Researcher: The target is a bacterial YCII-related domain-containing protein, possibly just one domain of it, and the binder is a nanobody.

Target sequence: MFIVSVTYTADLSQIDAHLPAHIEFLKKHFDAGNFLLSGRKQPRTGGIIIAAMHNEQELWSILRQDPFHLHGVAEYALTRFLPTMSREDVAFLKEV

Starting nanobody: EVQLVESGGGVVQPGRSLRLSCAASGFKFRNFDMHWVRQAPGKGLEWIGNIDPLGKTNYNPSLKSLVTISRDDSTNTLYLQMNSLRAEDTAIYYCARNSFGSQSTMSGLVYWGKGTLVTVSS

Predicted starting complex, target first:
């Protein structure tokens, strides 16, 4: 599983111009089961995506489709982790 | 793209058992609730039940003694076991899935297979 830290490299007006397309990108990958959670950083310097896969190359093939990436307005940092503990209602996410 | 393909339908005599399969592709099957729904000739859709990613099942109370839903996440396959079939079980049987953010209920189902026909005939 991955934590994706998205950091804006453009001002918020440029980010907001691409935000509708970015939201559609997120919806597509939520519906495919590739993403589990996303949110805005506080303060608003970027976002977080929780991605449900093992392979970093698979994740990058998805992230290259992000309008923020395509327009060069954000940078991405990936942290891979193995979910070994969870609440029972999300125990299917564990990667033993 | 989400694809759901049902199989195992056909003509069966009353009192027999039948197992239906649903092959899923184009999404991470293990992360989603999966549903069975049927439509008898000239009738509306009837929800049969669902199974969550942990294997927990919920059934339509009127059908719960007659059906068992299971899943195999290694083969991306959903199953419906039906026992002691009756003429009123004649229907098209669908597997279905909700969209992200929809409720895992009848009104939230947006992805459907083509269905498989089960005819219970003496």
């Amino acid at each position: 599983m991955f934590i994706v830290s998205v950091t804006y490299t453009a001002d918020l007006s440029q980010i907001d111009a691409h935000l509708p397309a970015h939201i559609e990108f997120l919806k597509k990958h939520f519906d495919a089961g590739n993403f589990l959670l996303s949110g805005r950083k506080q303060p608003r310097t970027g976002g977080i995506i929780i991605a449900a896969m093992h392979n970093e190359q698979e994740l990058w093939s998805i992230l290259r489709q992000d309008p923020f990436h395509l327009h060069g307005v954000a940078e991405y940092a990936l942290t891979r982790f193995l979910p070994t503990m969870s609440r029972e209602d999300v125990a299917f996410l564990k990667e033993v | 793209e989400v694809q759901l393909v049902e199989s195992g339908g056909g003509v069966v005599q009353p009192g027999r058992s039948l197992r239906l399969s649903c092959a899923a592709s184009g999404f991470k099957f293990r992360n989603f609730d999966m549903h069975w729904v049927r439509q008898a000739p000239g009738k509306g859709l009837e929800w049969i039940g669902n199974i969550d990613p942990l294997g927990k099942t919920n059934y339509n109370p009127s059908l719960k003694s007659l059906v068992t839903i299971s899943r195999d996440d290694s083969t991306n396959t959903l199953y419906l076991q039906m026992n002691s079939l009756r003429a009123e079980d004649t229907a098209i049987y669908y597997c279905a899935r909700n969209s992200f953010g929809s409720q895992s209920t009848m009104s939230g189902l947006v992805y459907w297979g083509k269905g498989t026909l089960v005819t219970v005939s003496s």

Where do they meet?

Modeller: Mainly at two stretches of target helix and loop, K27 to L36 and E88 to V96, along with A52 and E58. Numbering runs sequentially along each chain, not by an antibody scheme. All structures and binding outcomes here are computed, not measured.

Researcher: The first trial is K28I, in CDR1. Binder K28 makes a backbone-to-backbone hydrogen bond with target A32, lies against G33 and N34, hydrogen-bonds to N34 and forms a salt bridge with E58. What would you expect?

Modeller: Much weaker binding, likely. The variant has no reliable predicted pose. Isoleucine cannot pair with target E58, which may be the cause.

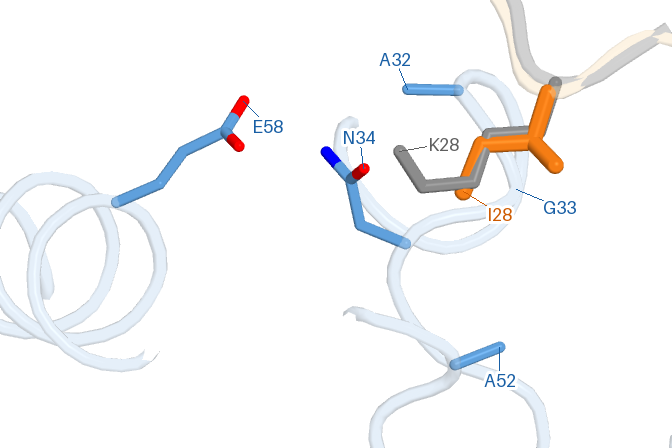
K28I, with the old side chain gray, the new one orange, and target A32, G33, N34 and E58 blue. Only one of the repeated predictions is pictured each time, with dashes for its possible hydrogen bonds; the description keeps to bonds found in a majority of the models.

Researcher: In CDR3, binder S99 only grazes target D31. Would S99G make a stronger or weaker candidate?

Modeller: Stronger, by prediction, so it becomes the parent sequence. Glycine also just grazes D31, and binder K28 stops packing against target N34. The contacts don't explain the gain; glycine may let the loop bend more comfortably.

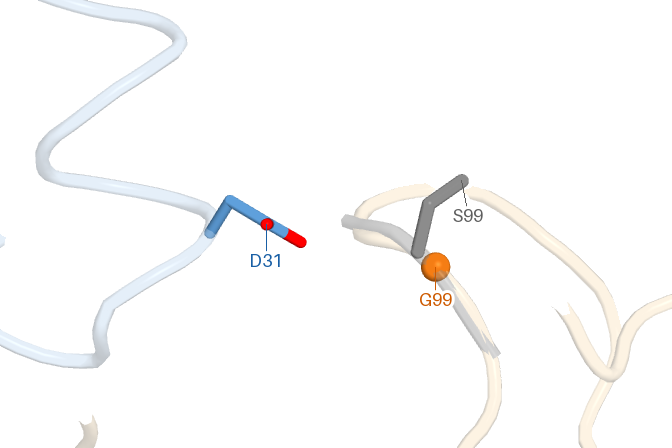
S99G beside target D31.

Researcher: Binder L54, in CDR2, rests against target A91 and F92. Which binds more tightly, L54D or the parent sequence?

Modeller: The parent sequence is predicted to, by far. The variant finds no convincing placement, perhaps because burying a charge against those nonpolar residues is costly.

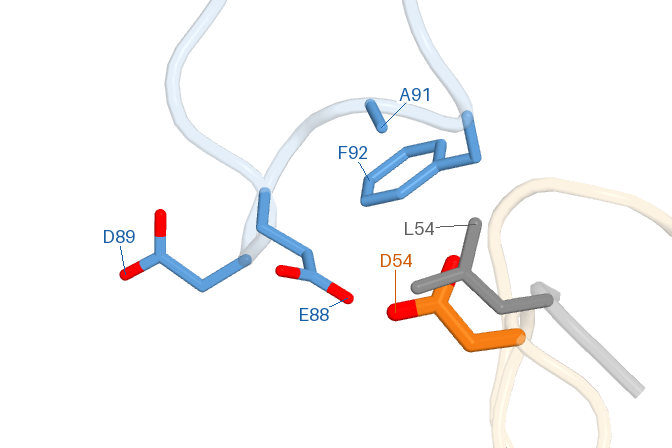
L54D with target E88, D89, A91 and F92.

Researcher: Binder K28 still contacts target A32, G33 and E58. What does K28Y do to the strength of the complex?

Modeller: It greatly weakens the modelled complex, leaving the pose uncertain. Tyrosine can hydrogen-bond, but presumably cannot replace a positive charge facing E58.

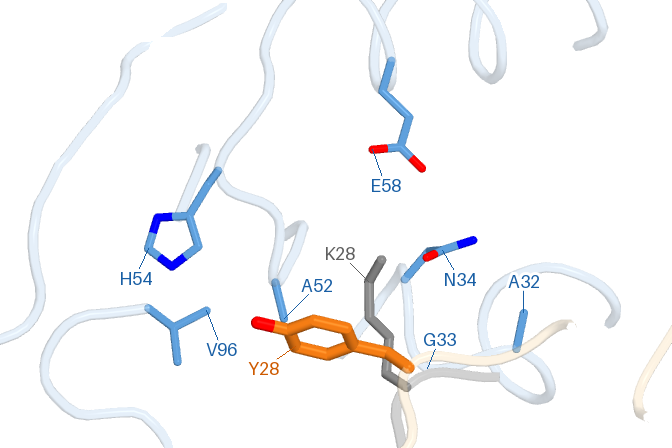
K28Y with nearby target residues, including A32, G33, N34 and E58.

Researcher: What would you expect from K28T, which exchanges that same salt-bridging lysine for a small polar residue?

Modeller: Expect far weaker binding. No dependable pose emerges. Threonine is neutral and probably too short to reach target E58.

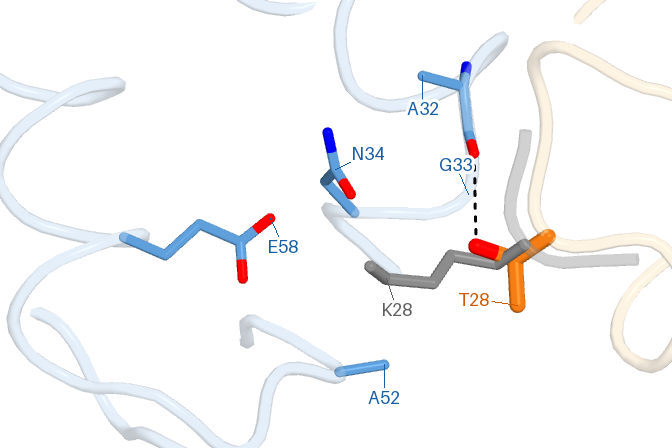
K28T with target A32, G33, N34 and E58.

Researcher: In CDR1, binder N31 hydrogen-bonds to the backbone of target G33 and leans on F92. Is N31R a stronger or weaker candidate?

Modeller: Weaker, the prediction suggests. Arginine only brushes target G33, A52, F92 and L93, although binder K28 regains its packing against target N34. The long, charged side chain seems to give up a hydrogen bond without fitting snugly in return.

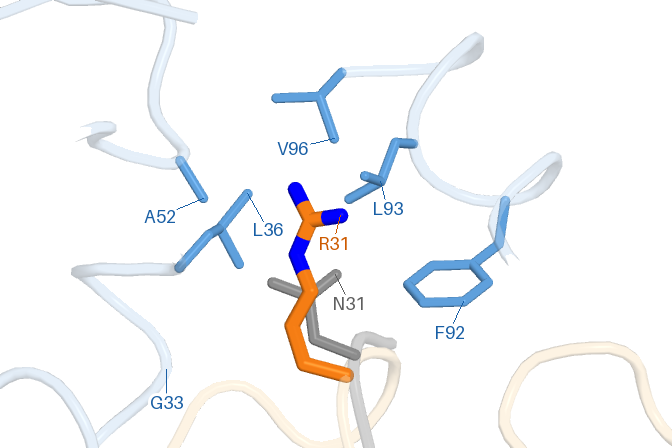
N31R among target G33, A52, F92 and L93.

Researcher: Binder F27, also in CDR1, sits against target A32. Between F27E and the parent sequence, which binds more tightly?

Modeller: The parent sequence, by a wide predicted margin. The variant cannot be placed with confidence. The ring may both cover A32 and support the loop, jobs that suit glutamate poorly.

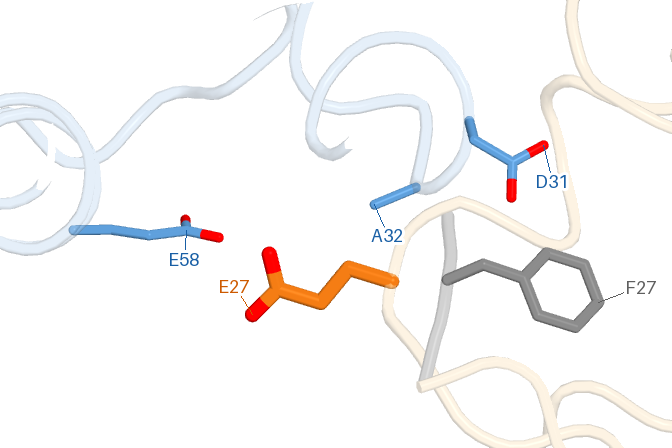
F27E laid onto the parent sequence's pose, with target D31, A32 and E58.

Researcher: Binder Y111, in CDR3, hydrogen-bonds to target D31 and packs against it. What does Y111H do to the complex?

Modeller: Nothing notable to its predicted strength, so the parent sequence stays. Histidine keeps the hydrogen bond without the packing, while binder N31 loses its bond to target G33. Another polar ring appears adequate here.

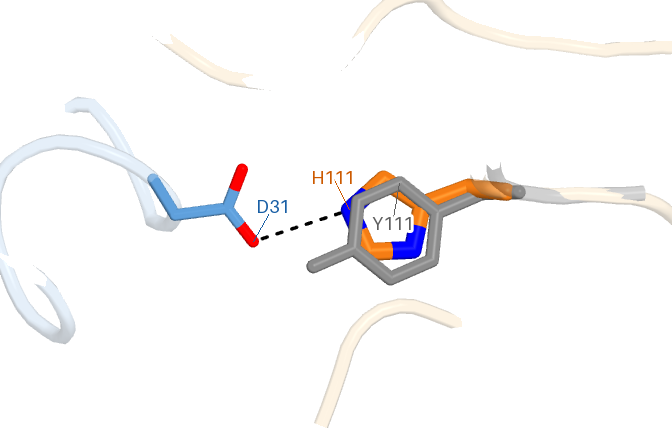
Y111H beside target D31.

Researcher: What would you expect if L54Y replaced the leucine lying against target A91 and F92?

Modeller: Expect much weaker binding, with no trustworthy pose. Tyrosine may be too bulky for the space that leucine fills.

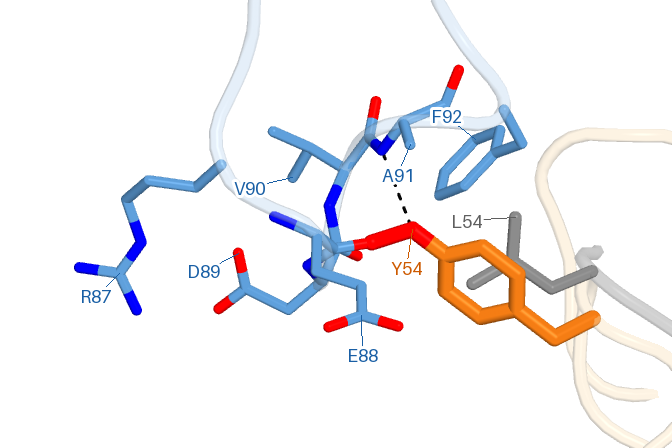
L54Y with target residues R87 through F92.

Researcher: In CDR3, binder R97 forms a salt bridge with target D31 and hydrogen-bonds to its backbone. Would R97H be stronger or weaker?

Modeller: Far weaker in the prediction, which settles on no clear pose. Histidine is shorter and mostly neutral, so it probably cannot reproduce that double hold.

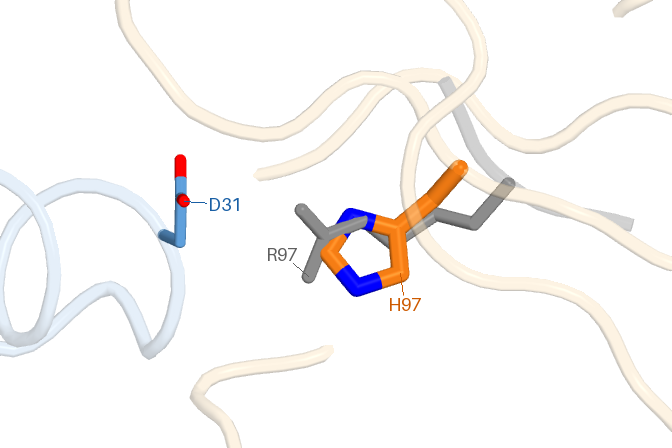
R97H beside target D31.

Researcher: Binder G99 makes only glancing contact with target D31. How does G99N compare with the parent sequence?

Modeller: The parent sequence is predicted to bind much more tightly, and the variant's placement is uncertain. Since glycine also beats serine, this position may need minimal bulk or a flexible backbone.

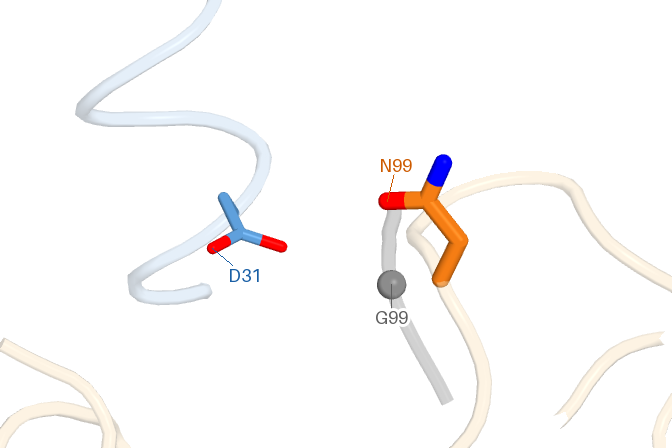
G99N beside target D31.

Researcher: Back at binder R97, which holds both the side chain and backbone of target D31, what does R97L do?

Modeller: It sharply weakens predicted binding and gives no reliable pose. Leucine's side chain offers neither charge nor hydrogen bonds, reinforcing the idea that D31 needs a long, positive partner.

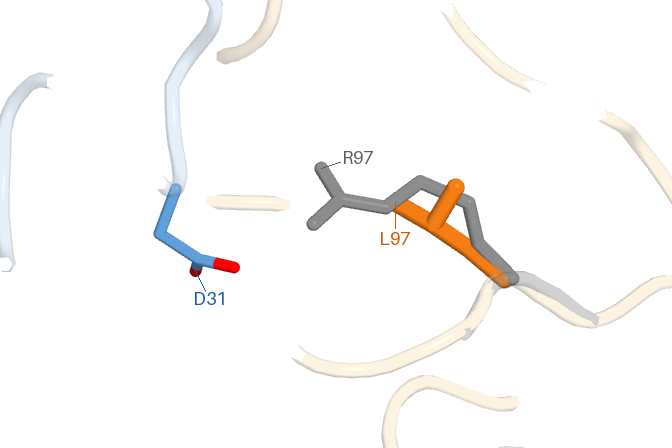
R97L laid onto the parent sequence's pose, with target D31.

Researcher: What would you expect from K28L, at the lysine touching target A32, G33 and E58?

Modeller: Expect far weaker binding, without a convincing pose. Like isoleucine, tyrosine and threonine, leucine removes the positive charge, which points to the E58 salt bridge as the shared loss.

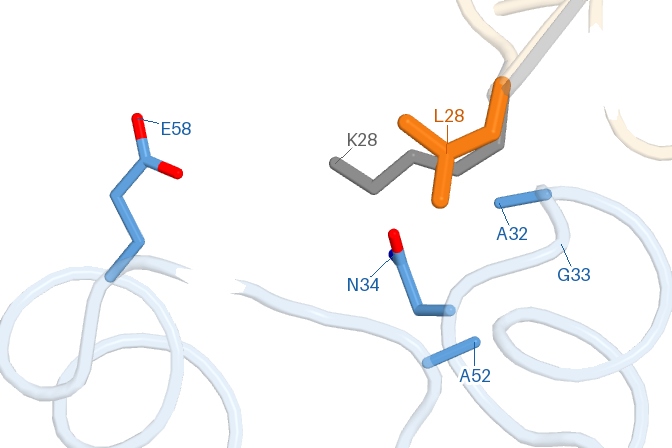
K28L with target A32, G33, N34 and E58.

Researcher: Binder F100, in CDR3, packs against target F30 and D31, and its backbone hydrogen-bonds to D31. Is F100L a stronger or weaker candidate?

Modeller: Much weaker, as modelled, with no well-defined pose. Leucine is hydrophobic too, so the ring's broad, flat shape probably matters.

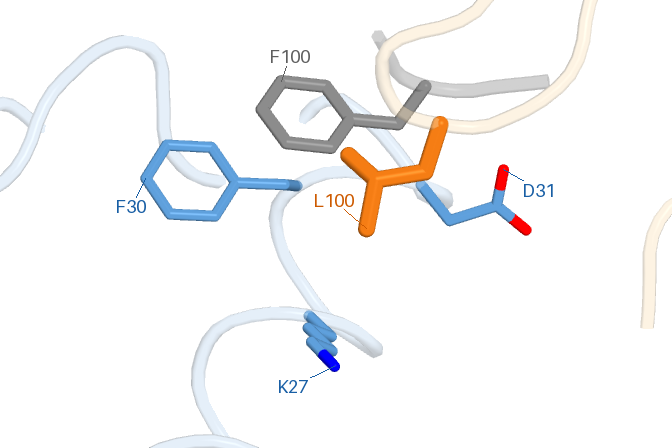
F100L with target K27, F30 and D31.

Researcher: Binder N98, in CDR3, has no consistent contact with the target. Which binds more tightly, N98R or the parent sequence?

Modeller: N98R is predicted to, and the mutation joins S99G in the parent sequence. Arginine makes no lasting contact either, but binder F100 now also packs against target K27. The benefit may be indirect, through the positioning of the loop.

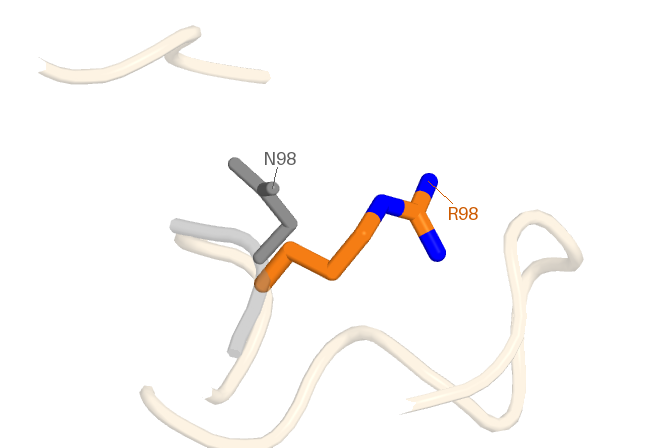
N98R, with no target residue close enough to be drawn.

Researcher: Binder Y111 still packs against target D31 and hydrogen-bonds to it. What does Y111L do to the complex?

Modeller: It weakens predicted binding severely, and no pose is dependable. Histidine is tolerated while leucine is not, suggesting that the hydrogen bond, perhaps with the ring shape, is what counts.

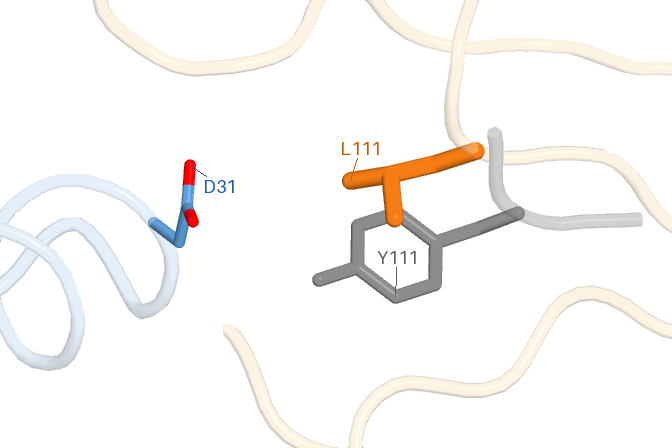
Y111L beside target D31.

Researcher: With N98R in place, binder L54 touches target D89, A91 and F92. What would you expect from L54Y in this background?

Modeller: Again, expect much weaker binding. Tyrosine lies against target E88 and A91, giving up D89 and F92, and binder N31 loses its bond to target G33. The larger ring apparently cannot sit where leucine does.

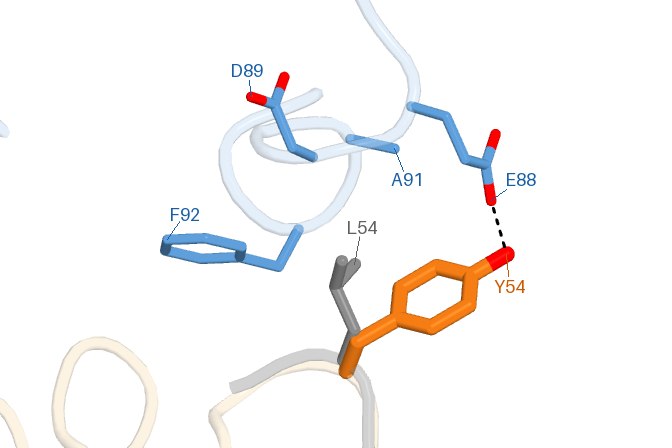
L54Y with target E88, D89, A91 and F92.

Researcher: In the parent sequence, binder N31 hydrogen-bonds to the backbone of target G33. Would N31L be stronger or weaker?

Modeller: Stronger, it seems from the prediction, and the mutation is kept. Leucine trades the hydrogen bond for packing against target G33 and F92. This largely nonpolar spot probably suits it better than asparagine or arginine.

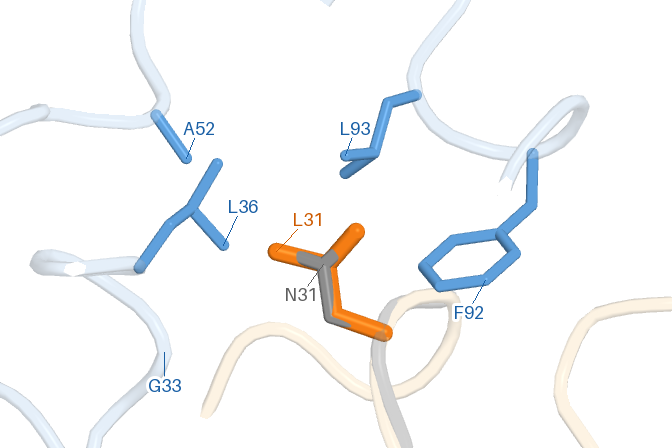
N31L among target G33, L36, A52, F92 and L93.

Researcher: Which design ranks best overall?

Modeller: The one carrying N31L, N98R and S99G. Its predicted binding is far better than the starting nanobody's, with moderate confidence in the modelled interface.

Final sequence: EVQLVESGGGVVQPGRSLRLSCAASGFKFRLFDMHWVRQAPGKGLEWIGNIDPLGKTNYNPSLKSLVTISRDDSTNTLYLQMNSLRAEDTAIYYCARRGFGSQSTMSGLVYWGKGTLVTVSS

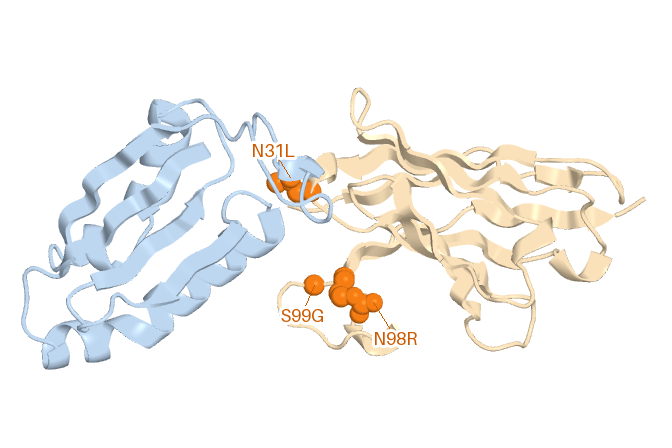
The whole final complex, with the target pale blue, the binder pale orange and the side chains that differ from the start as orange spheres.

Researcher: So what does this target want from a binder?

Modeller: The predictions favor long, positive side chains facing two target acids: binder K28 for E58 and binder R97 for D31. Around target D31, they also favor phenylalanine at binder position 100 and a hydrogen-bonding ring, tyrosine or histidine, at 111. Binder R98 and G99 seem to help through loop shape.

The nonpolar contacts come from binder F27 against target A32 and from leucines at binder positions 31 and 54 against target F92. Binder R30, F32 and P53 also touch the target, but no trial varies them.

The predictions argue against removing either salt bridge, replacing the binder's rings with glutamate at 27 or leucine at 100 or 111, enlarging position 99, or placing arginine at 31 or aspartate or tyrosine at 54.